# Side-chain replacements in a minibinder against a Rokubacteria protein

The target was a carboxypeptidase regulatory-like domain-containing protein from a Candidatus Rokubacteria bacterium.

Target sequence: MIQHRHLVTLGAAACVALSLGTAWGAELRGRMTLASGQPAANEAIQLKDKEIGRTDGAGAYLLNLPAGKHTLTVKGQPVDVQVSPNGSRQDVRLK

Starting binder: SNMFESFSKAEQEILRPLMDIVIDKTLDFIEELPEVSGKEAKRLARRANRARRRGDYRRALRILRRALEEEIAKGPTPQKEHFLGAVLFFLAL

Predicted complex (target, then binder):
Amino acid sequence: MIQHRHLVTLGAAACVALSLGTAWGAELRGRMTLASGQPAANEAIQLKDKEIGRTDGAGAYLLNLPAGKHTLTVKGQPVDVQVSPNGSRQDVRLK
Amino acid sequence: SNMFESFSKAEQEILRPLMDIVIDKTLDFIEELPEVSGKEAKRLARRANRARRRGDYRRALRILRRALEEEIAKGPTPQKEHFLGAVLFFLAL
């Protein structure tokens, strides 16, 4: 028997669980290169002055961000990115 | 299970698949973390999944809470905090 005093809680639980499947977990990946064309290796990727990721030795990166637009900071430069709900690939050339 | 003692058996059967969704999505998020920096979170995720396979959902959620808190300490993001909020919601039931 489902008690009606629990209906709000059960509804909230469903909303919480389903929210993870529709709005979050969006992937942003790609490669960052310097203006020279060489990999931007081992560079910190910051959002709002906090390190959220780092490029590897080949300049590759992987971030998980909410869908939408974000401005990252890499080597002190602003980098605008767009994150699709289904995941995104964006290669970045630094100045 | 004792985790949901105040809920009827029918209500627990509604809640269990929702917990499975939360656990599965959290495991997927952790799997996408970088191999080096995310190594400990991935170990904890495997341990949490073993607990869930044994039916111990409270332990699985507690382990995932720990993994997410440690990842947040490395750099909070709204996404990490959203996963932690979901895990905490079910732990508080």
């Amino acid at each position: 028997m489902i008690q009606h005093r629990h209906l709000v809680t059960l509804g909230a639980a469903a909303c919480v669980a389903l929210s993870l499947g529709t709005a979050w977990g969006a992937e942003l990946r790609g490669r960052m290169t310097l203006a020279s064309g060489q990999p931007a290796a081992n560079e910190a990727i910051q959002l709002k002055d906090k390190e959220i990721g780092r490029t590897d030795g080949a300049g590759a990166y992987l971030l998980n961000l909410p869908a939408g637009k974000h401005t990252l900071t890499v080597k002190g430069q602003p980098v605008d990115v767009q994150v699709s709900p289904n995941g995104s690939r964006q290669d970045v050339r630094l100045k | 299970s004792n985790m949901f003692e105040s809920f009827s058996k029918a209500e627990q059967e509604i809640l269990r698949p929702l917990m499975d969704i939360v656990i599965d999505k959290t495991l997927d998020f952790i799997e996408e973390l970088p191999e080096v920096s995310g190594k400990e979170a991935k170990r904890l995720a495997r341990r949490a999944n073993r607990a869930r396979r044994r039916g111990d959902y409270r332990r699985a959620l507690r382990i995932l809470r720990r993994a997410l808190e440690e990842e947040i300490a490395k750099g909070p993001t709204p996404q990490k905090e959203h996963f932690l909020g979901a895990v905490l919601f079910f732990l508080a039931l």

All structures and outcomes below were computed, and none was confirmed by experiment.

## 1. Ser8Trp + Glu32Asp

Ser8Trp + Glu32Asp was predicted to be damaging, so the starting binder remained the incumbent, the best design so far. The mutant could not be placed reliably on the target. The binder's loop residue Ser8 had hydrogen-bonded to the backbone of target Met1, whereas its Glu32 had no stable partner. Exchanging a small hydroxyl for a bulky indole was the likelier cause, though neither replacement was tested alone.

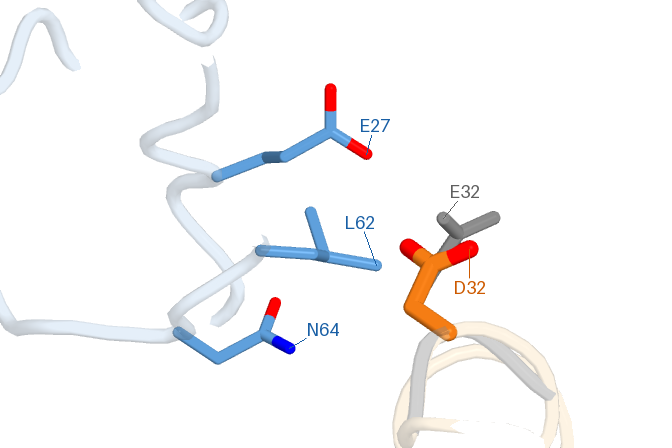
Glu32Asp laid onto the earlier pose near target Glu27, Leu62 and Asn64, with the old side chain gray, the new one orange and target residues blue. Here and below, any dashes link polar atoms that lie close in one sampled model; the description keeps to bonds found in a majority of the models.

## 2. Lys25Phe

With Lys25Phe the modelled interface improved, and the mutant became the incumbent. In the binder's first helix, lysine had touched only target Leu20, while phenylalanine also reached Gly21 and Trp24. An uncharged ring probably suited this nonpolar patch better. Further along, binder Phe29 met target Trp24, and binder Glu31 gained a backbone hydrogen bond to target Lys48 and a salt bridge with Lys50. Binder His82 lost its packing against target Ser19 and Leu20.

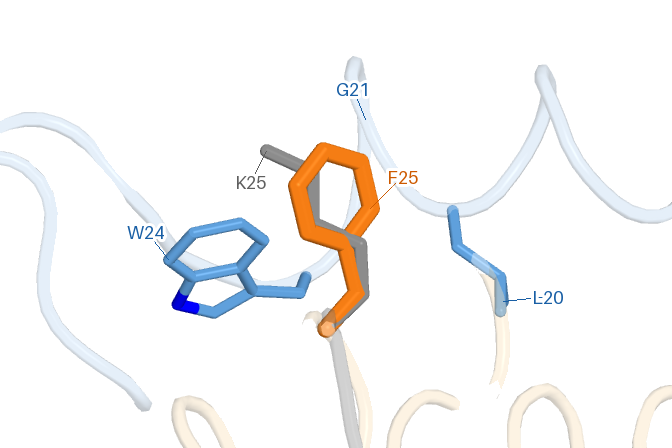
Lys25Phe with target Leu20, Gly21 and Trp24, the old binder laid onto the new pose.

## 3. Leu15Thr

Leu15Thr scored far below the incumbent and was discarded. Leu15, in the binder's first helix, had rested against target Leu10, and the mutant gave no dependable binding geometry. Threonine is shorter, more polar and less suited to a helix, so it probably could not preserve this leucine pairing.

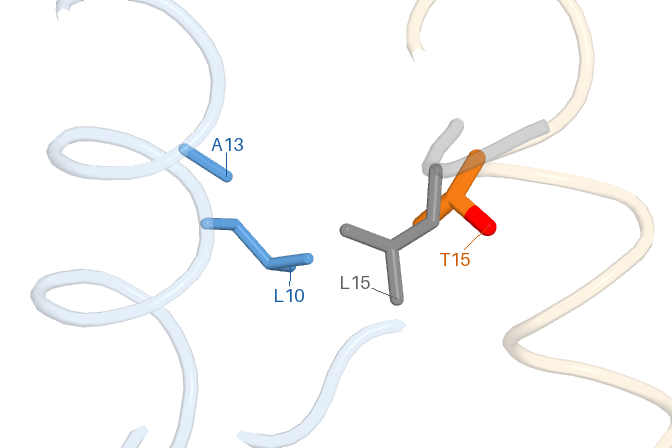
Leu15Thr laid onto the earlier pose beside target Leu10 and Ala13.

## 4. Leu15Tyr + Leu33Glu

Leu15Tyr + Leu33Glu was computed to be unfavorable and was not kept. Tyrosine still touched target Leu10, hydrogen-bonded to its backbone and reached Thr9 and Ala13. However, binder Ser8 lost its bond to target Met1, and binder Glu11 its packing on target Leu10, suggesting that the ring disturbed its neighbors. At binder loop position 33, glutamate kept the backbone bond to target Lys48 but gave up leucine's contact with Pro66. Either replacement could have been responsible.

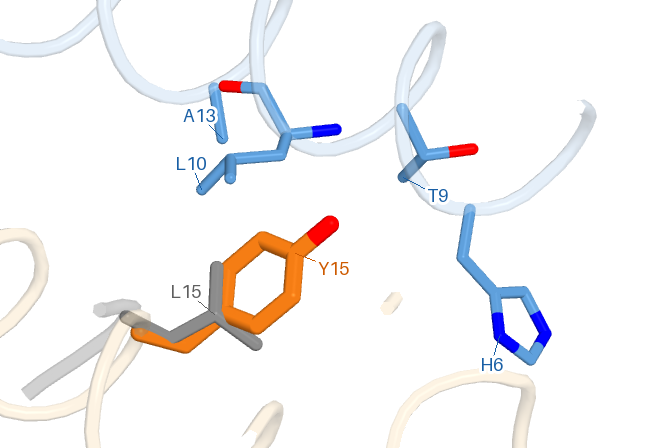
Leu15Tyr with target His6, Thr9, Leu10 and Ala13.

## 5. Glu11Ser + Phe83Ile + Phe90Ile

Glu11Ser + Phe83Ile + Phe90Ile was predicted to be severely damaging, and the incumbent stood. No credible complex emerged. Binder Glu11 had lain against target Ile2, His6 and Leu10, hydrogen-bonding to His6 and the Gln3 backbone. In the binder's fourth helix, Phe83 had covered target Leu20 and Trp24, and Phe90 had covered Ala13, Val16 and Ala17. Each new side chain was smaller and plausibly fell short of its partners, but their effects could not be separated.

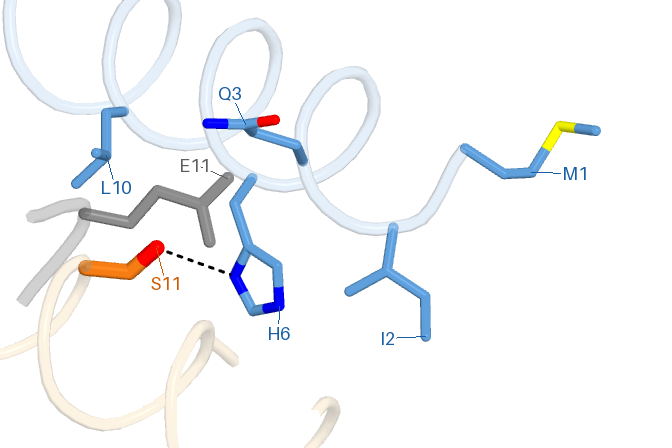
Glu11Ser with target Met1, Ile2, Gln3, His6 and Leu10.

## 6. Glu32Tyr

Glu32Tyr was predicted to bind more tightly and took over as the incumbent. At the end of the binder's first helix, glutamate had by now been hydrogen-bonding to target Trp24 and touching Leu47 and Pro66. Tyrosine traded the bond for packing against Trp24, kept the other partners and added Ile52. This hydrophobic cluster apparently preferred a ring to a carboxylate. Binder Pro78 also came against target Pro85.

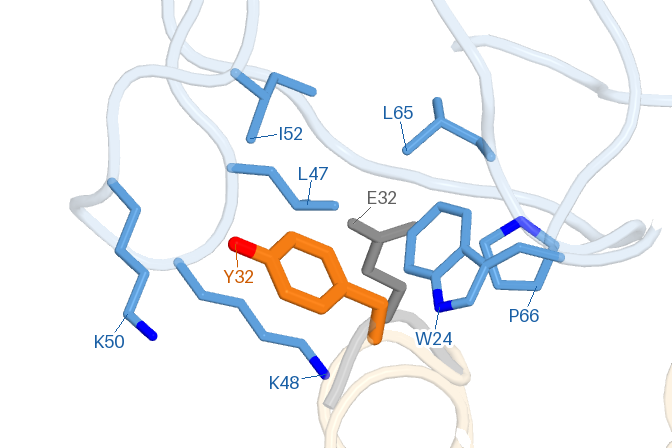
Glu32Tyr among target Trp24, Leu47, Ile52 and Pro66.

## 7. Glu11Ile + Glu31Gln + Pro34His

The modelled interface deteriorated sharply with Glu11Ile + Glu31Gln + Pro34His, which was dropped. The binder's position on the target became uncertain. Isoleucine could not supply Glu11's side-chain hydrogen bonding, and glutamine lacked the charge for Glu31's salt bridge with target Lys50. Histidine displaced a rigid loop proline that had lain against target Gly68, Lys69 and His70. Any of these might have contributed.

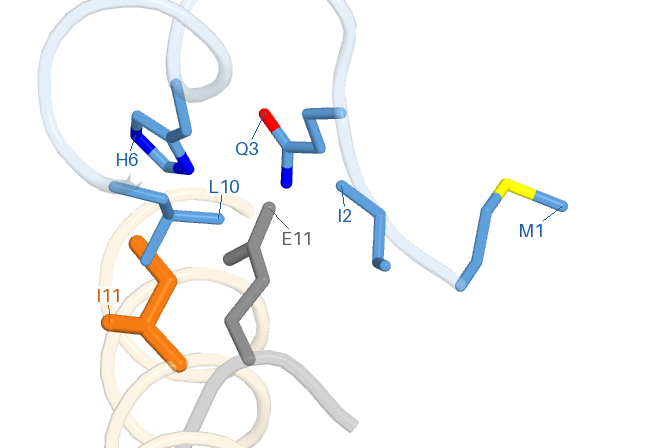
Glu11Ile laid onto the earlier pose near target Ile2, Gln3, His6 and Leu10.

## 8. Asp28Lys

Asp28Lys was predicted to be tolerated, scoring about level with the incumbent, which stayed. In the binder's first helix, aspartate had both touched and hydrogen-bonded to target Trp24, while lysine only touched it. The bond therefore seemed dispensable. Binder Tyr32 gained target Leu65, while binder Pro34 and Pro78 parted from target Gly68 and Pro85, respectively.

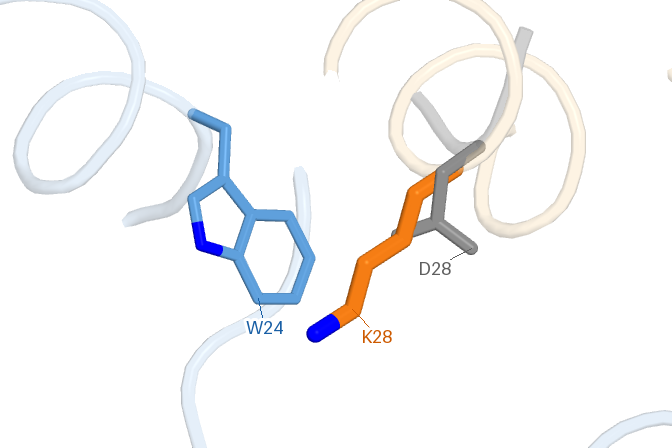
Asp28Lys beside target Trp24.

## 9. Glu31Phe + Gly38Pro

Glu31Phe + Gly38Pro was computed to be favorable, and both replacements were carried forward. Phenylalanine gave up the salt bridge with target Lys50, kept the backbone bond to Lys48 and lay against both lysines, whose methylene chains can offer a ring a nonpolar surface. In the binder's second helix, proline touched target Lys48 where glycine had no steady partner. Binder Ala10 lost target Met1. The added packing presumably outweighed the losses, though neither replacement could be credited alone.

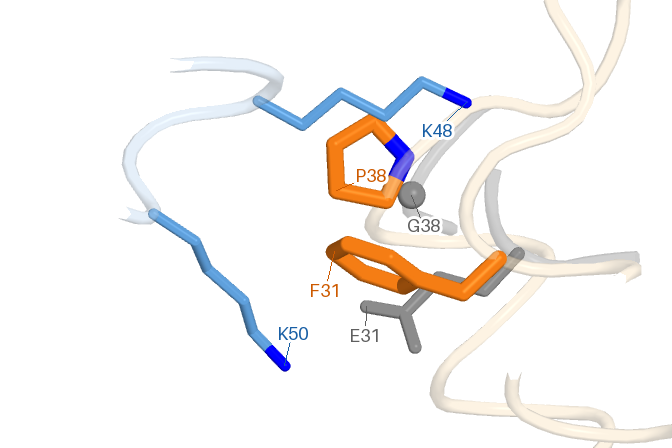
Glu31Phe + Gly38Pro with target Lys48 and Lys50.

## 10. Gly75Asp

Gly75Asp was predicted to bind more weakly and was set aside. Neither residue at this binder loop position held a lasting contact with the target. Elsewhere, binder Ala10 and Tyr32 picked up target Met1 and Leu65, and binder Pro34 lost target Gly68. These shifts did not explain the result, although the loop may have needed glycine's backbone freedom.

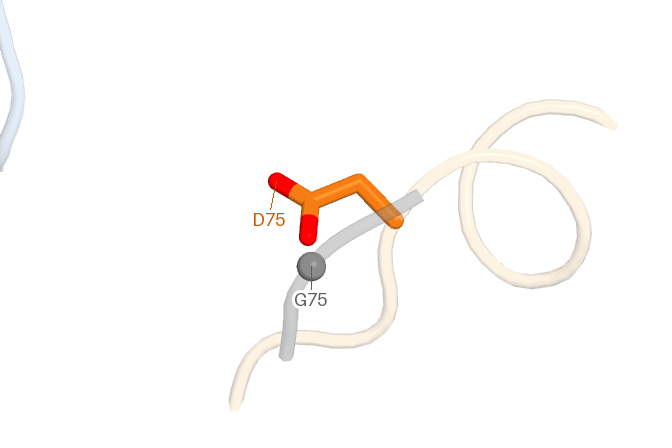
Gly75Asp, with no target residue close enough to be drawn.

## 11. Phe7Leu + Ile21Arg + Leu93Tyr

Phe7Leu + Ile21Arg + Leu93Tyr scored below the incumbent and was not adopted. At binder position 7, leucine kept target His6 but lost Thr9, which Tyr93 now touched more fully than Leu93 had. Binder Ile21 had rested on target Ala17, whereas arginine packed against Ala17 and Leu18 and hydrogen-bonded to their backbones. The lost ring or the new charge on a nonpolar surface may have outweighed these additions.

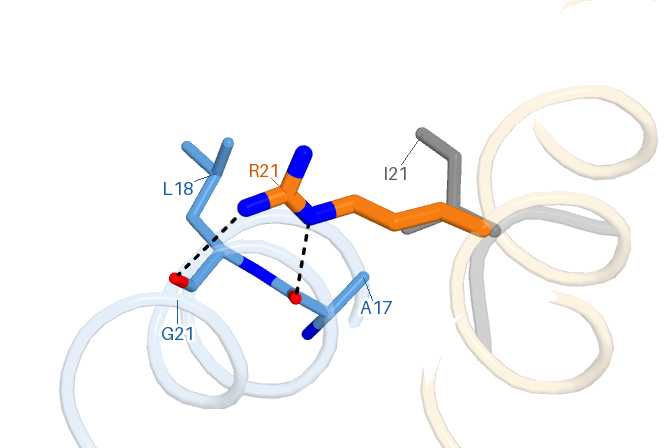
Ile21Arg with target Ala17, Leu18 and Gly21.

## 12. Asp28Lys + Ala67Lys + His82Met

Asp28Lys + Ala67Lys + His82Met was predicted to be advantageous and became the incumbent. Binder Lys28 lay against target Trp24, which aspartate now only grazed, while position 67 in the third helix had no steady partner before or after. In the fourth helix, methionine gave up histidine's hydrogen bond to target Ser19, kept Ala23 and added Leu20. Since Asp28Lys had been neutral earlier, this nonpolar packing was a plausible but unproven source of the gain.

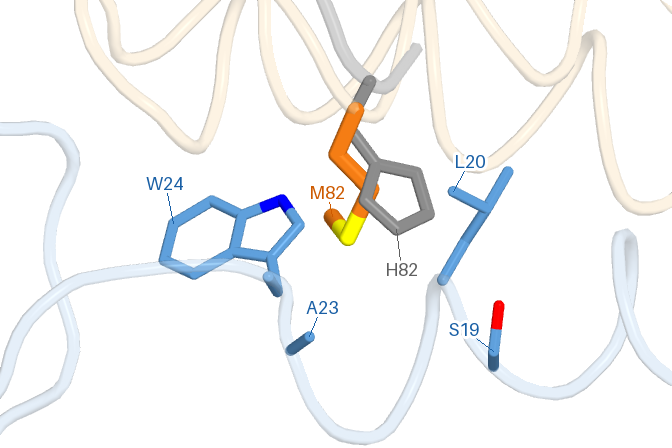
His82Met with target Ser19, Leu20, Ala23 and Trp24.

## 13. Leu18Tyr + Pro34Phe

Leu18Tyr + Pro34Phe was computed to be strongly unfavorable and was abandoned. The mutant found no convincing placement. Binder Leu18 had fitted against target Ala13, Ala14 and Ala17, where a tyrosine may have held the helices apart. As in mutant 7, binder Pro34 was also lost from its site on target Gly68, Lys69 and His70, again leaving the cause ambiguous.

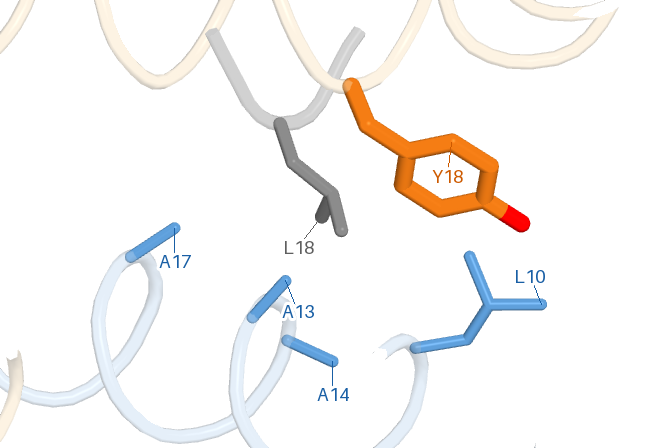
Leu18Tyr laid onto the earlier pose near target Leu10, Ala13, Ala14 and Ala17.

## 14. Pro78Phe

Pro78Phe scored far below the incumbent, which was retained. Proline had touched target Pro85, whereas phenylalanine found no stable partner. Binder Pro34 and Met82 also lost target Gly68 and Leu20, respectively. Mutant 8 had shed the Pro85 contact harmlessly, so proline may have mattered more for shaping the start of the binder's fourth helix.

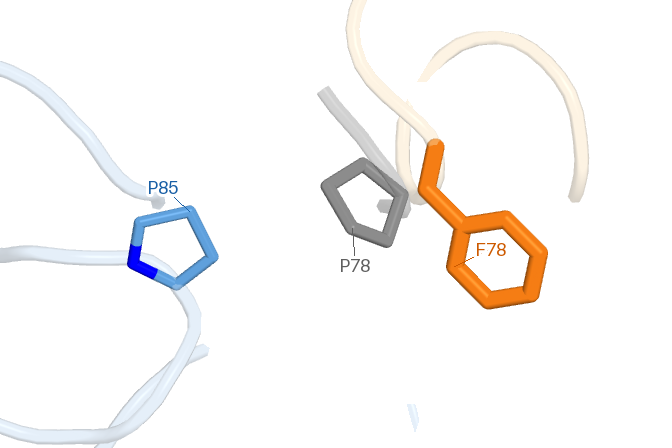
Pro78Phe near target Pro85.

## 15. Ile14Lys + Leu33Met + Phe89Tyr

With Ile14Lys + Leu33Met + Phe89Tyr the modelled interface deteriorated, and none was kept. Binder Ile14 had packed against target Ile2 and Leu10, but lysine only brushed Leu10. Binder Met33 kept the backbone bond to target Lys48 yet lost Pro66. Binder Tyr89 retained target Ala12, Ala13 and Val16 and added a hydrogen bond to the Thr9 backbone, and binder Phe25 regained target Trp24. These gains apparently did not offset the lost packing and the loss of the bonds from binder Ser8 and Glu11 to the target's Met1 and Gln3 backbone.

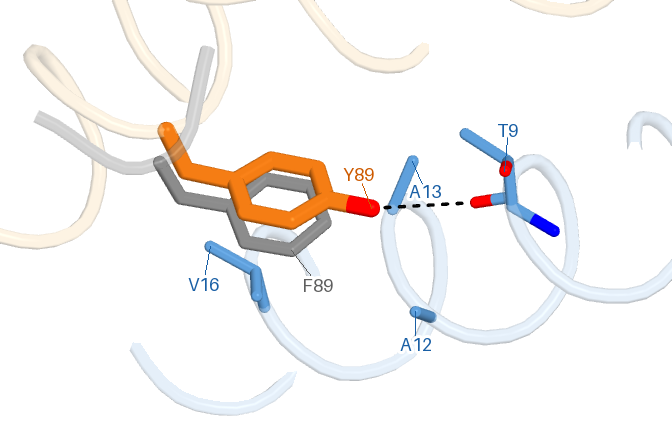
Phe89Tyr with target Thr9, Ala12, Ala13 and Val16.

## 16. Ala10Leu + Glu11Gln + Pro78Val

Ala10Leu + Glu11Gln + Pro78Val was predicted to bind much more weakly, leaving the incumbent unchanged. Binder Leu10 lost alanine's contact with target Met1. Binder Gln11 still touched target His6 and Leu10 but lost Ile2, Gln3 and glutamate's hydrogen bonds. Binder Ser8 and Ile14 also let go of target Met1 and Ile2, so the target's N-terminus was largely released. Binder Val78 missed target Pro85 and binder Met82 lost target Leu20, echoing Pro78Phe, so the damage may have arisen at both sites.

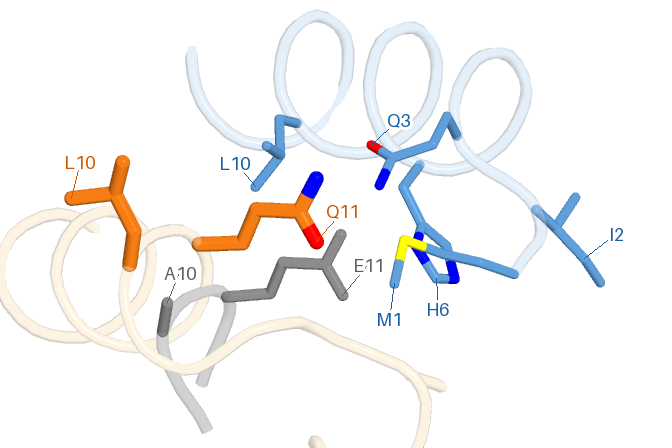
Glu11Gln + Ala10Leu with target Met1, Ile2, Gln3, His6 and Leu10.

## What the predictions favored

The best design was mutant 12, which scored far above the start and had a confidently predicted interface. It carried Lys25Phe + Asp28Lys + Glu31Phe + Tyr at position 32 (Glu32Tyr), together with Gly38Pro + Ala67Lys + His82Met.

Final binder: SNMFESFSKAEQEILRPLMDIVIDFTLKFIFYLPEVSPKEAKRLARRANRARRRGDYRRALRILRRKLEEEIAKGPTPQKEMFLGAVLFFLAL

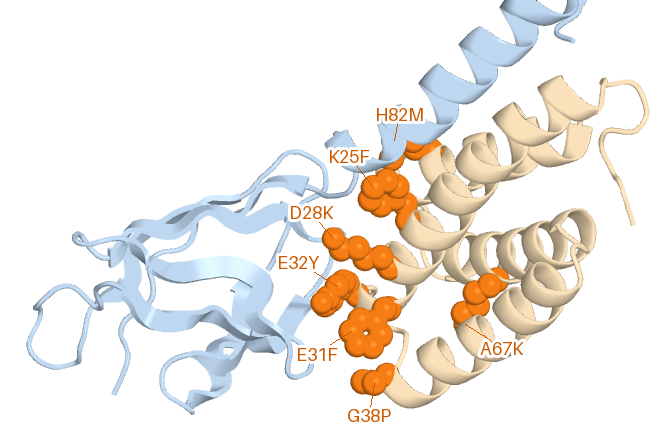
The final complex, with the target pale blue, the binder pale orange and side chains that differ from the start as orange spheres.

The predictions favored nonpolar packing along the target's helix from Leu10 to Leu20. The binder supplied aliphatic side chains at positions 14, 15, 18, 21 and 22, and Met82, Phe83, Phe89 and Phe90 from its fourth helix. The clearest gains came from aromatic rings at binder position 25, against target Leu20 and Gly21, and position 32, among target Trp24, Leu47, Ile52 and Pro66. Binder Phe31 and Pro38 were favored as a pair beside target Lys48, and Leu33 linked a backbone bond to that lysine with packing on Pro66.

Polar groups appeared most useful at the target's N-terminus, where binder Ser8 and Glu11 formed hydrogen bonds. Every mutant that altered either scored lower, as did those altering binder Pro34, though always alongside other replacements. Single replacements argued against threonine at binder position 15, aspartate in place of Gly75 and phenylalanine in place of Pro78. Mutants that gained hydrogen bonds while giving up established packing were also disfavored.